A two-helix minibinder against a Bacillus LRAT domain-containing protein

The binder covers a surface where exposed aromatic and aliphatic side chains lie beside a stretch rich in charged residues. The target is an LRAT domain-containing protein from Bacillus, and the binder is a 67-residue chain with two helices.

Target sequence: MWKDILKHVVKTTLDPTNSPIVRTTFPNEPRINDLLSHRPKETLADRIIHKNTEPARGALIYCQLANVEHSGIYLGENRIAHLNGLGKIEIVSPKRFTDHITTIDTDIFIPVNLKTREPLGDILTAINAESQIGYARTYNILFDNCHQFSAGCIIGEFNNPNNFLTWAKGEFEKKINERTDWVRWKWRK

Starting binder: SLAEVILKILRKQIESVEWIRRKAREDDDGSEETREYYRRRIREARRPPSAVLRRLIPLYRAEQRAR

At the outset, the binder's first helix lies against the target's Phe143, Pro161, Trp167 and Lys174, while its second reaches Phe164, Trp167, Glu173 and Arg179. Every structure and outcome here is a computed prediction, not a laboratory measurement. All edits are to the binder, and each mutant is built on and compared with the best design so far, initially the starting one.

We begin with A3S, L7Y, R40Y and R47E, and the predicted verdict is a loss. Of the original residues, only Arg47 in the second helix reaches the target, grazing its Ile32. The binder adopts a different pose, with its Tyr40 and Glu47 brushing the target's Lys169 and Leu36. Such faint contacts do not explain the loss.

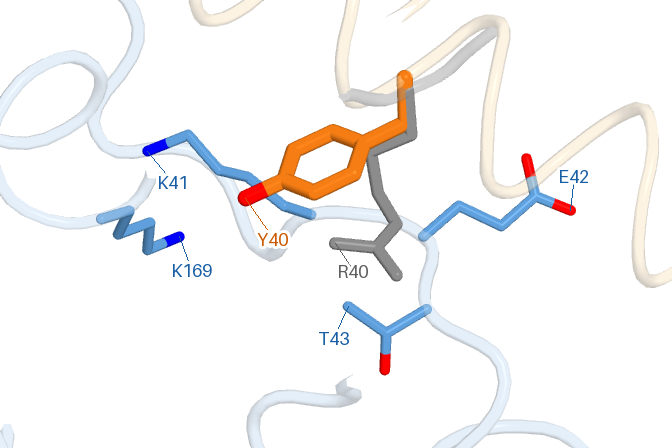
R40Y near the target's Lys169, with the old side chain gray, the new one orange and target residues blue. Dashes in these pictures mark polar contacts in a single prediction; the discussion ignores those that don't recur across predictions.

The Q13N, R21Y, R41I mutant is predicted to engage the target far less strongly, and no reliable pose emerges. The binder's Gln13 only skims the target's Trp167 and its Arg21 has no steady partner, but its Arg41 pairs with the target's Glu173. Isoleucine cannot make that salt bridge, a plausible cause.

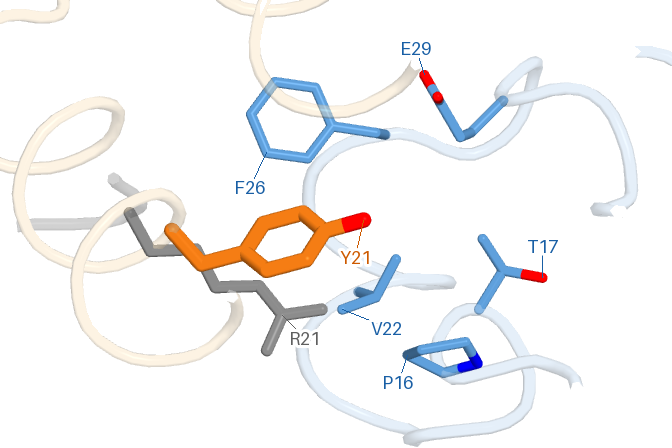
R21Y with the target's Pro16, Val22, Phe26 and Glu29.

V5I, I42T and Y60W are probably a neutral change. In the first helix, the larger Ile5 keeps the target's Phe143 and adds Leu142, while binder positions 42 and 60 remain out of contact. The pose shifts, and the binder's Ala45 loses a backbone hydrogen bond to the target's Thr166, perhaps offsetting the extra packing. The starting design stays.

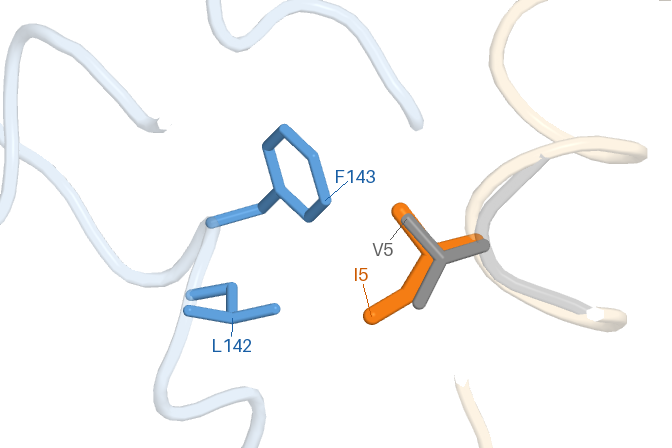
V5I beside the target's Leu142 and Phe143.

V5L, K12R, D27Y and R47M are a large predicted loss for binding, leaving no trustworthy pose. The binder's Lys12 is the best connected of the four: it lies against the target's Pro161 and Trp167, hydrogen-bonds to Asn162 and pairs with Glu171. Arginine keeps the charge, but its broader tip may not fit.

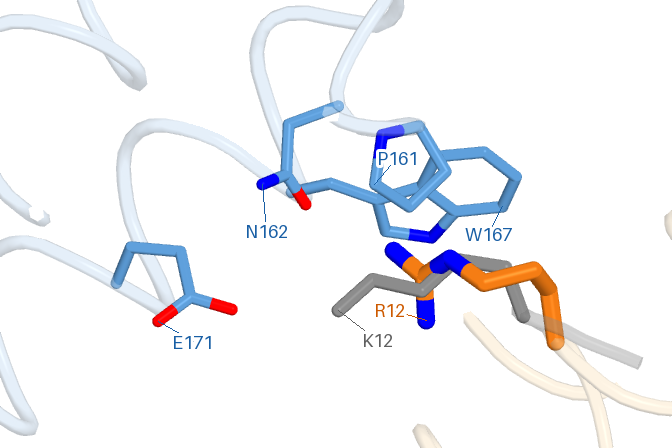
K12R among the target's Pro161, Asn162, Trp167 and Glu171.

For W19K, R39V, R43A and P49F, the computed verdict is a large loss. The model cannot place this mutant with confidence. Neither arginine has a steady contact, but the binder's Trp19 rests on the target's Lys174, and its Pro49 on Phe164 and Trp167. Setting lysine against lysine, or crowding those rings with phenylalanine, could each be costly.

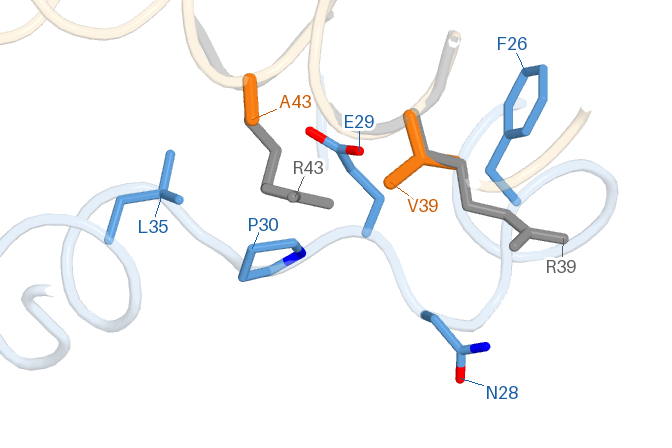
R39V and R43A with the target's Phe26, Glu29 and Leu35.

With T34F, R41S, R47G and R54I, modelled binding is far weaker and the pose uncertain. These second-helix edits remove the side chains that hydrogen-bond to the target's Arg179 and pair with its Glu173. Glycine may also loosen the helix.

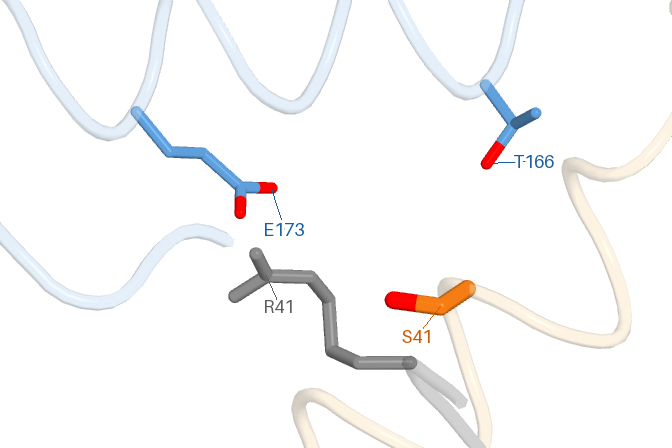
R41S near the target's Thr166 and Glu173.

L7E, T34A and P48I probably make a worse binder. Binder position 7 stays out of contact, and Ile48 extends proline's packing on the target's Phe164 to Leu35 and Leu36. However, the binder's Ala34 cannot hydrogen-bond to the target's Arg179, and as the pose shifts, its Tyr38 leaves that arginine and its Ala45 leaves Thr166. The new hydrophobic contact apparently does not compensate.

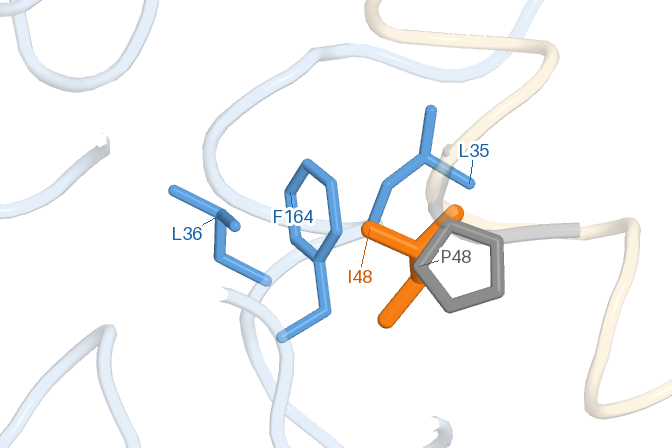
P48I against the target's Leu35, Leu36 and Phe164.

K12R, Y38E and E44M are expected to cost a great deal of binding, and yield no dependable pose. The binder loses the Tyr38 ring that covers the target's Arg179, while its Glu44 bonds to Thr166 through backbone, which methionine could in principle preserve. K12R again falls under suspicion, though it is never tested alone.

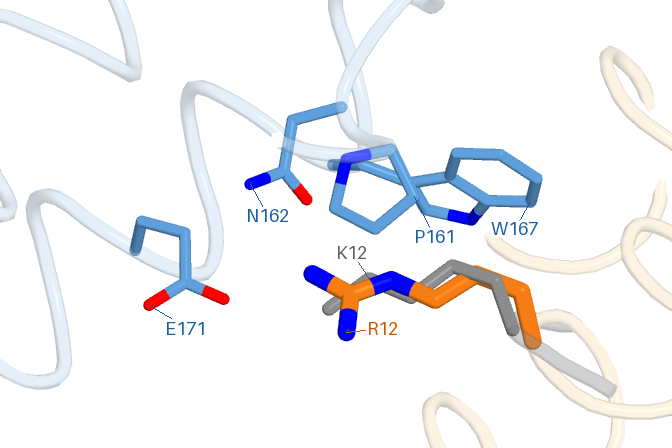
K12R with the target's Pro161, Asn162, Trp167 and Glu171.

For V5Q, R47A and R55V, the predicted verdict is a gain. The binder's Gln5 still lies on the target's Phe143, while Ala47 brushes the target's Ile32 and Leu35, and Val55 its Pro16 and Val22. The pose shifts, bringing binder residues Gln13, Val52 and Leu56 onto the target's Trp167, Leu142 and Phe143, respectively. Shedding two long, charged side chains may let the second helix settle against this hydrophobic surface. This becomes the best design so far.

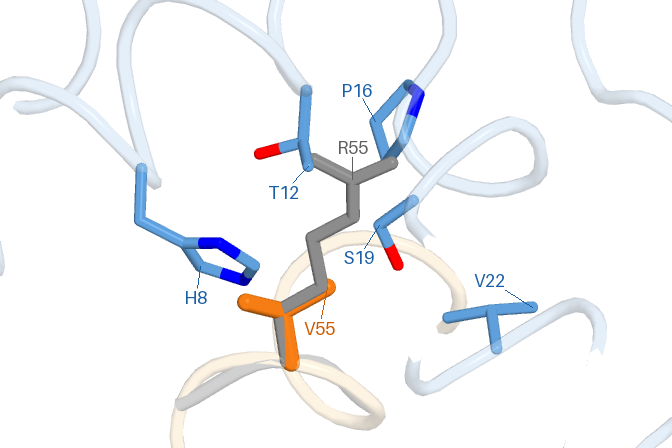
R55V near the target's Pro16 and Val22.

The I9S, S16T, V52F, R54Y mutant is predicted to hold the target far less tightly. The binder's Ser9 and Thr16 both meet the target's Trp167, but its Phe52 keeps only Phe164, losing Leu142. Its Tyr54 trades a salt bridge with the target's Glu29 for packing on Pro16, Val22 and Ile32. The binder's Pro49 also slips off Phe164, suggesting that the larger rings displace the helix.

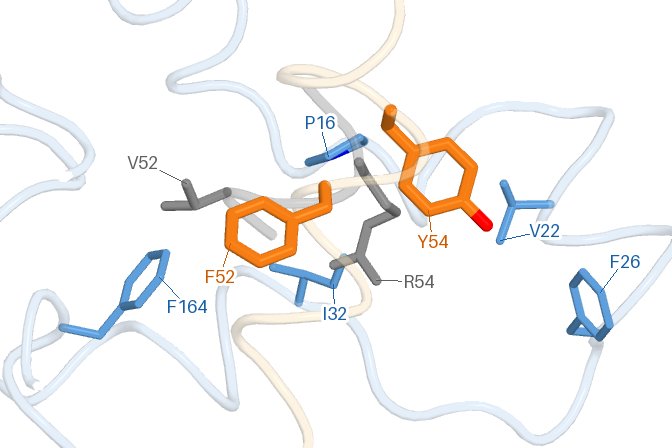
R54Y and V52F with the target's Pro16, Val22, Ile32 and Phe164.

Q5L, Q13M, Y37M and A47E probably give a much worse binder, with no credible pose. The binder's Tyr37 normally lies against the target's Leu114 and Arg179 and hydrogen-bonds to the Thr180 backbone. Methionine has neither the ring nor the hydroxyl. Glutamate at binder position 47 also brings charge toward the target's Ile32 and Leu35.

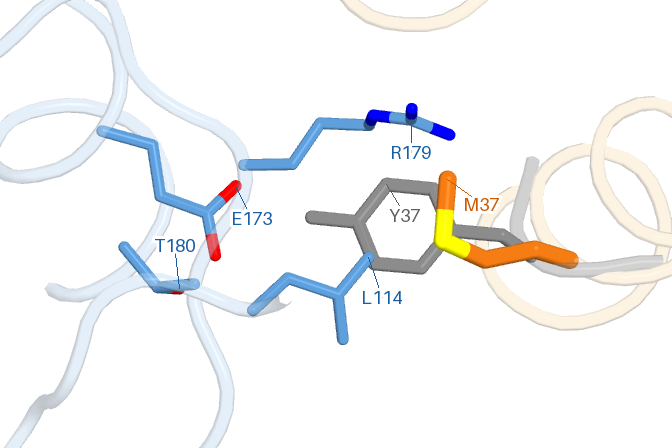
Y37M near the target's Leu114, Arg179 and Thr180.

Q13M, T34A, P48E and P58A are a predicted gain for binding. The binder's Met13 offers a flexible, nonpolar partner for the target's Trp167, and its Glu48 packs on Ile32 and Phe164 despite the nearby like charge of the target's Glu69. Binder Ala58 makes no steady contact. Ala34 gives up the hydrogen bond to the target's Arg179, but the binder's Lys23 gains one to Asn177 and its Arg41 now packs against Glu173. No single edit can be credited, and all four carry forward in the new best design so far.

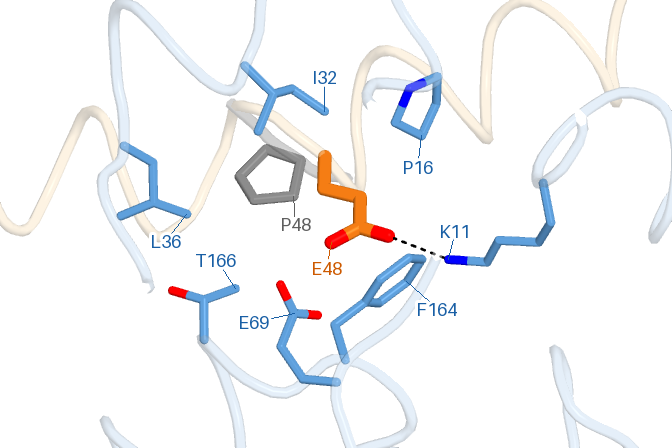
P48E with the target's Ile32, Glu69 and Phe164.

I9N, E33P, A34L and R54Q draw a computed verdict of a large loss. The binder's Asn9 hydrogen-bonds to the target's Asn163 and keeps Trp167, but gives up isoleucine's packing on Phe164. Pro33 and Gln54 forfeit the binder's salt bridges to the target's Lys115 and Glu29. Its Leu34 reaches the target's Arg179 but its Tyr38 no longer does, so the new contacts seem a poor exchange.

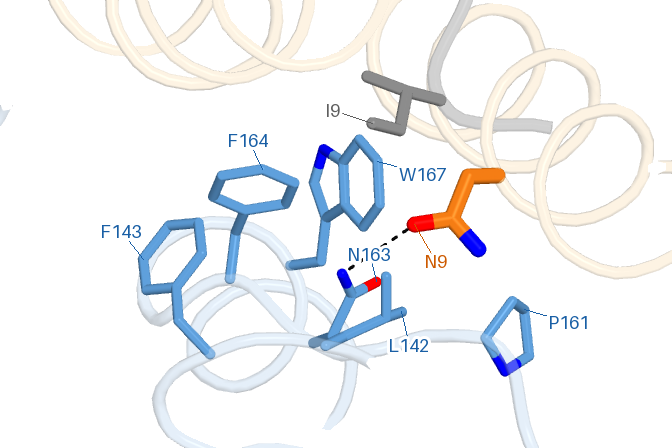
I9N among the target's Asn163, Phe164 and Trp167.

The K8R, D28P, R46T mutant is predicted to bind about as strongly as the best design so far. The binder's Arg8 adds a hydrogen bond to the backbone of the target's Asn160, while positions 28 and 46 remain out of contact. In the shifted pose, the binder's loop residues Asp27 and Asp29 pair with the target's Arg179, but its Glu48 leaves Ile32. These exposed polar bonds may be worth little in water, and the edits are not kept.

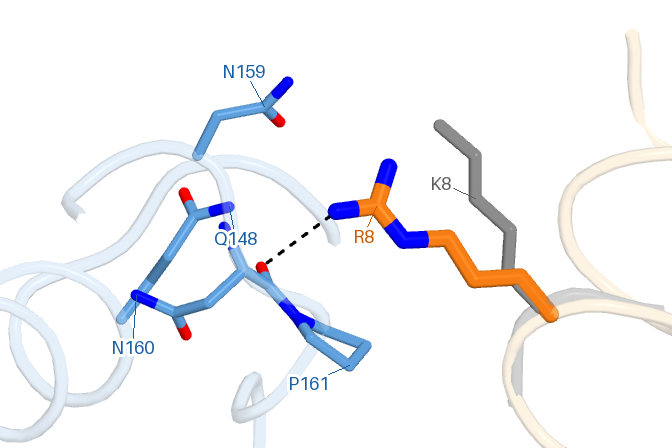
K8R near the target's Asn160 and Pro161.

M13K, Y37E, R43M and V52I probably make a far poorer binder, and the pose is unresolved. Lysine brings charge to the methionine's place on the target's Trp167. Glutamate at binder position 37 removes the ring spanning the target's Leu114 and Arg179, which a complementary charge may be unable to replace.

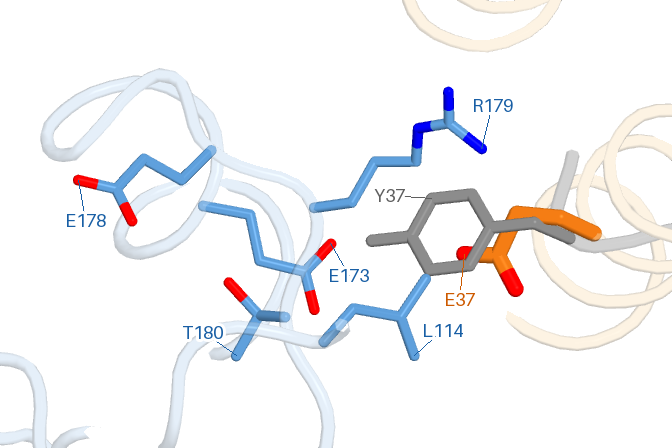
Y37E with the target's Leu114, Glu173, Arg179 and Thr180.

K12F, E44K, V52M and L59A are a large modelled loss for binding. The binder takes a different pose, its Phe12 nestling among the target's Phe143, Pro161, Asn163, Phe164 and Trp167. Its Lys44, Met52 and Ala59 find the target's Trp167, Leu35 and Val22, respectively. Yet the bonds to the target's Asn162, Glu171 and Thr166 are gone from the edited positions, and broader packing apparently cannot replace them.

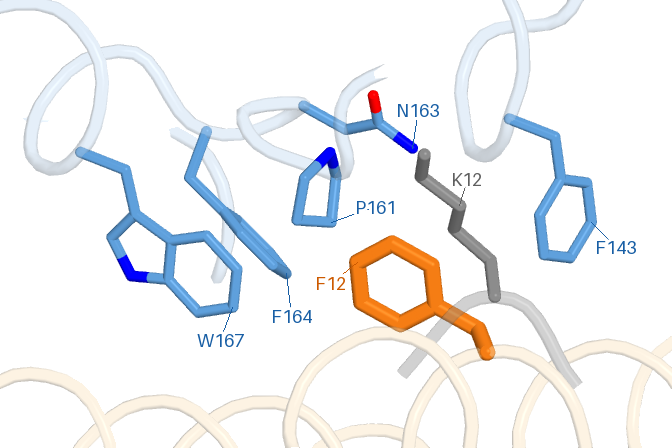
K12F among the target's Phe143, Pro161, Phe164 and Trp167.

For I9V, V52I and R54Q, the predicted verdict is a large loss. The binder's shorter Val9 only grazes the target's Phe164 and Trp167, its Ile52 loses Leu142, and its Gln54 cannot form the salt bridge with Glu29. Binder residues Met13 and Tyr37 also lose the target's Trp167 and Leu114, so these modest edits seem to loosen both helices.

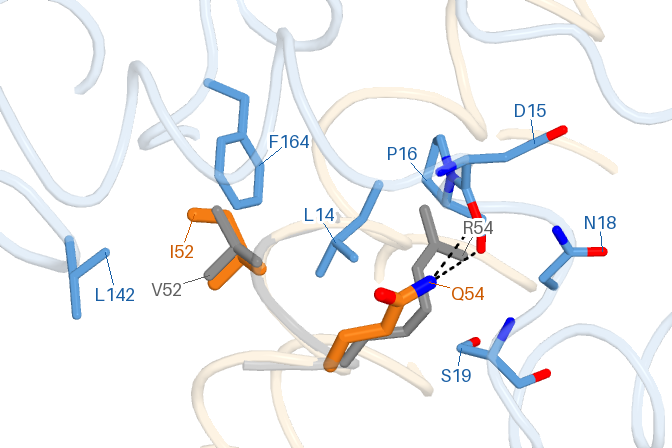
V52I and R54Q with the target's Pro16, Leu142 and Phe164.

The best design overall carries V5Q, Q13M, T34A, R47A, P48E, R55V and P58A. It has a confidently modelled interface and is predicted to bind far better than the start.

Final binder: SLAEQILKILRKMIESVEWIRRKAREDDDGSEEAREYYRRRIREARAEPSAVLRVLIALYRAEQRAR

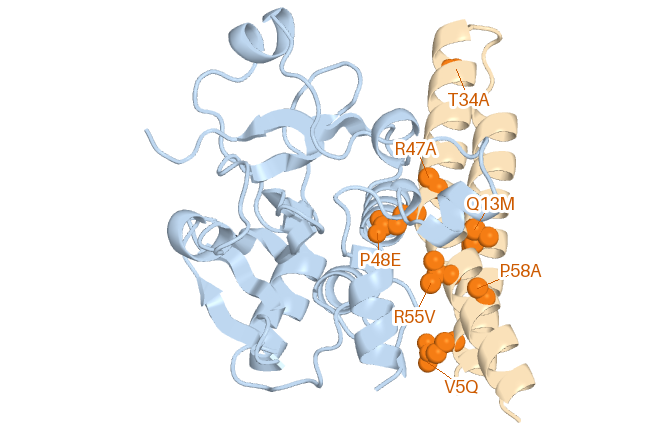
The final complex, with the target pale blue, the binder pale orange and side chains that differ from the start as orange spheres.

The predictions favor a binder that covers the target's Leu142, Phe164 and Trp167 with moderately sized nonpolar side chains: Ile9, Met13, Pro49 and Val52. Around these, they favor the binder's Lys12 for the target's Asn162 and Glu171, Arg41 for Glu173 and Arg54 for Glu29, with aromatic rings at binder positions 19, 37 and 38 against the target's Lys174 and Arg179. Binder positions 5 and 48 accept polar residues, and small uncharged ones appear to suit 47 and 55. Since edits always come in groups, these preferences remain inferences. The changes to avoid are replacing the binder's Lys12, Tyr37 or Arg41, shrinking Ile9, enlarging Val52, and trading established salt bridges for extra hydrophobic bulk.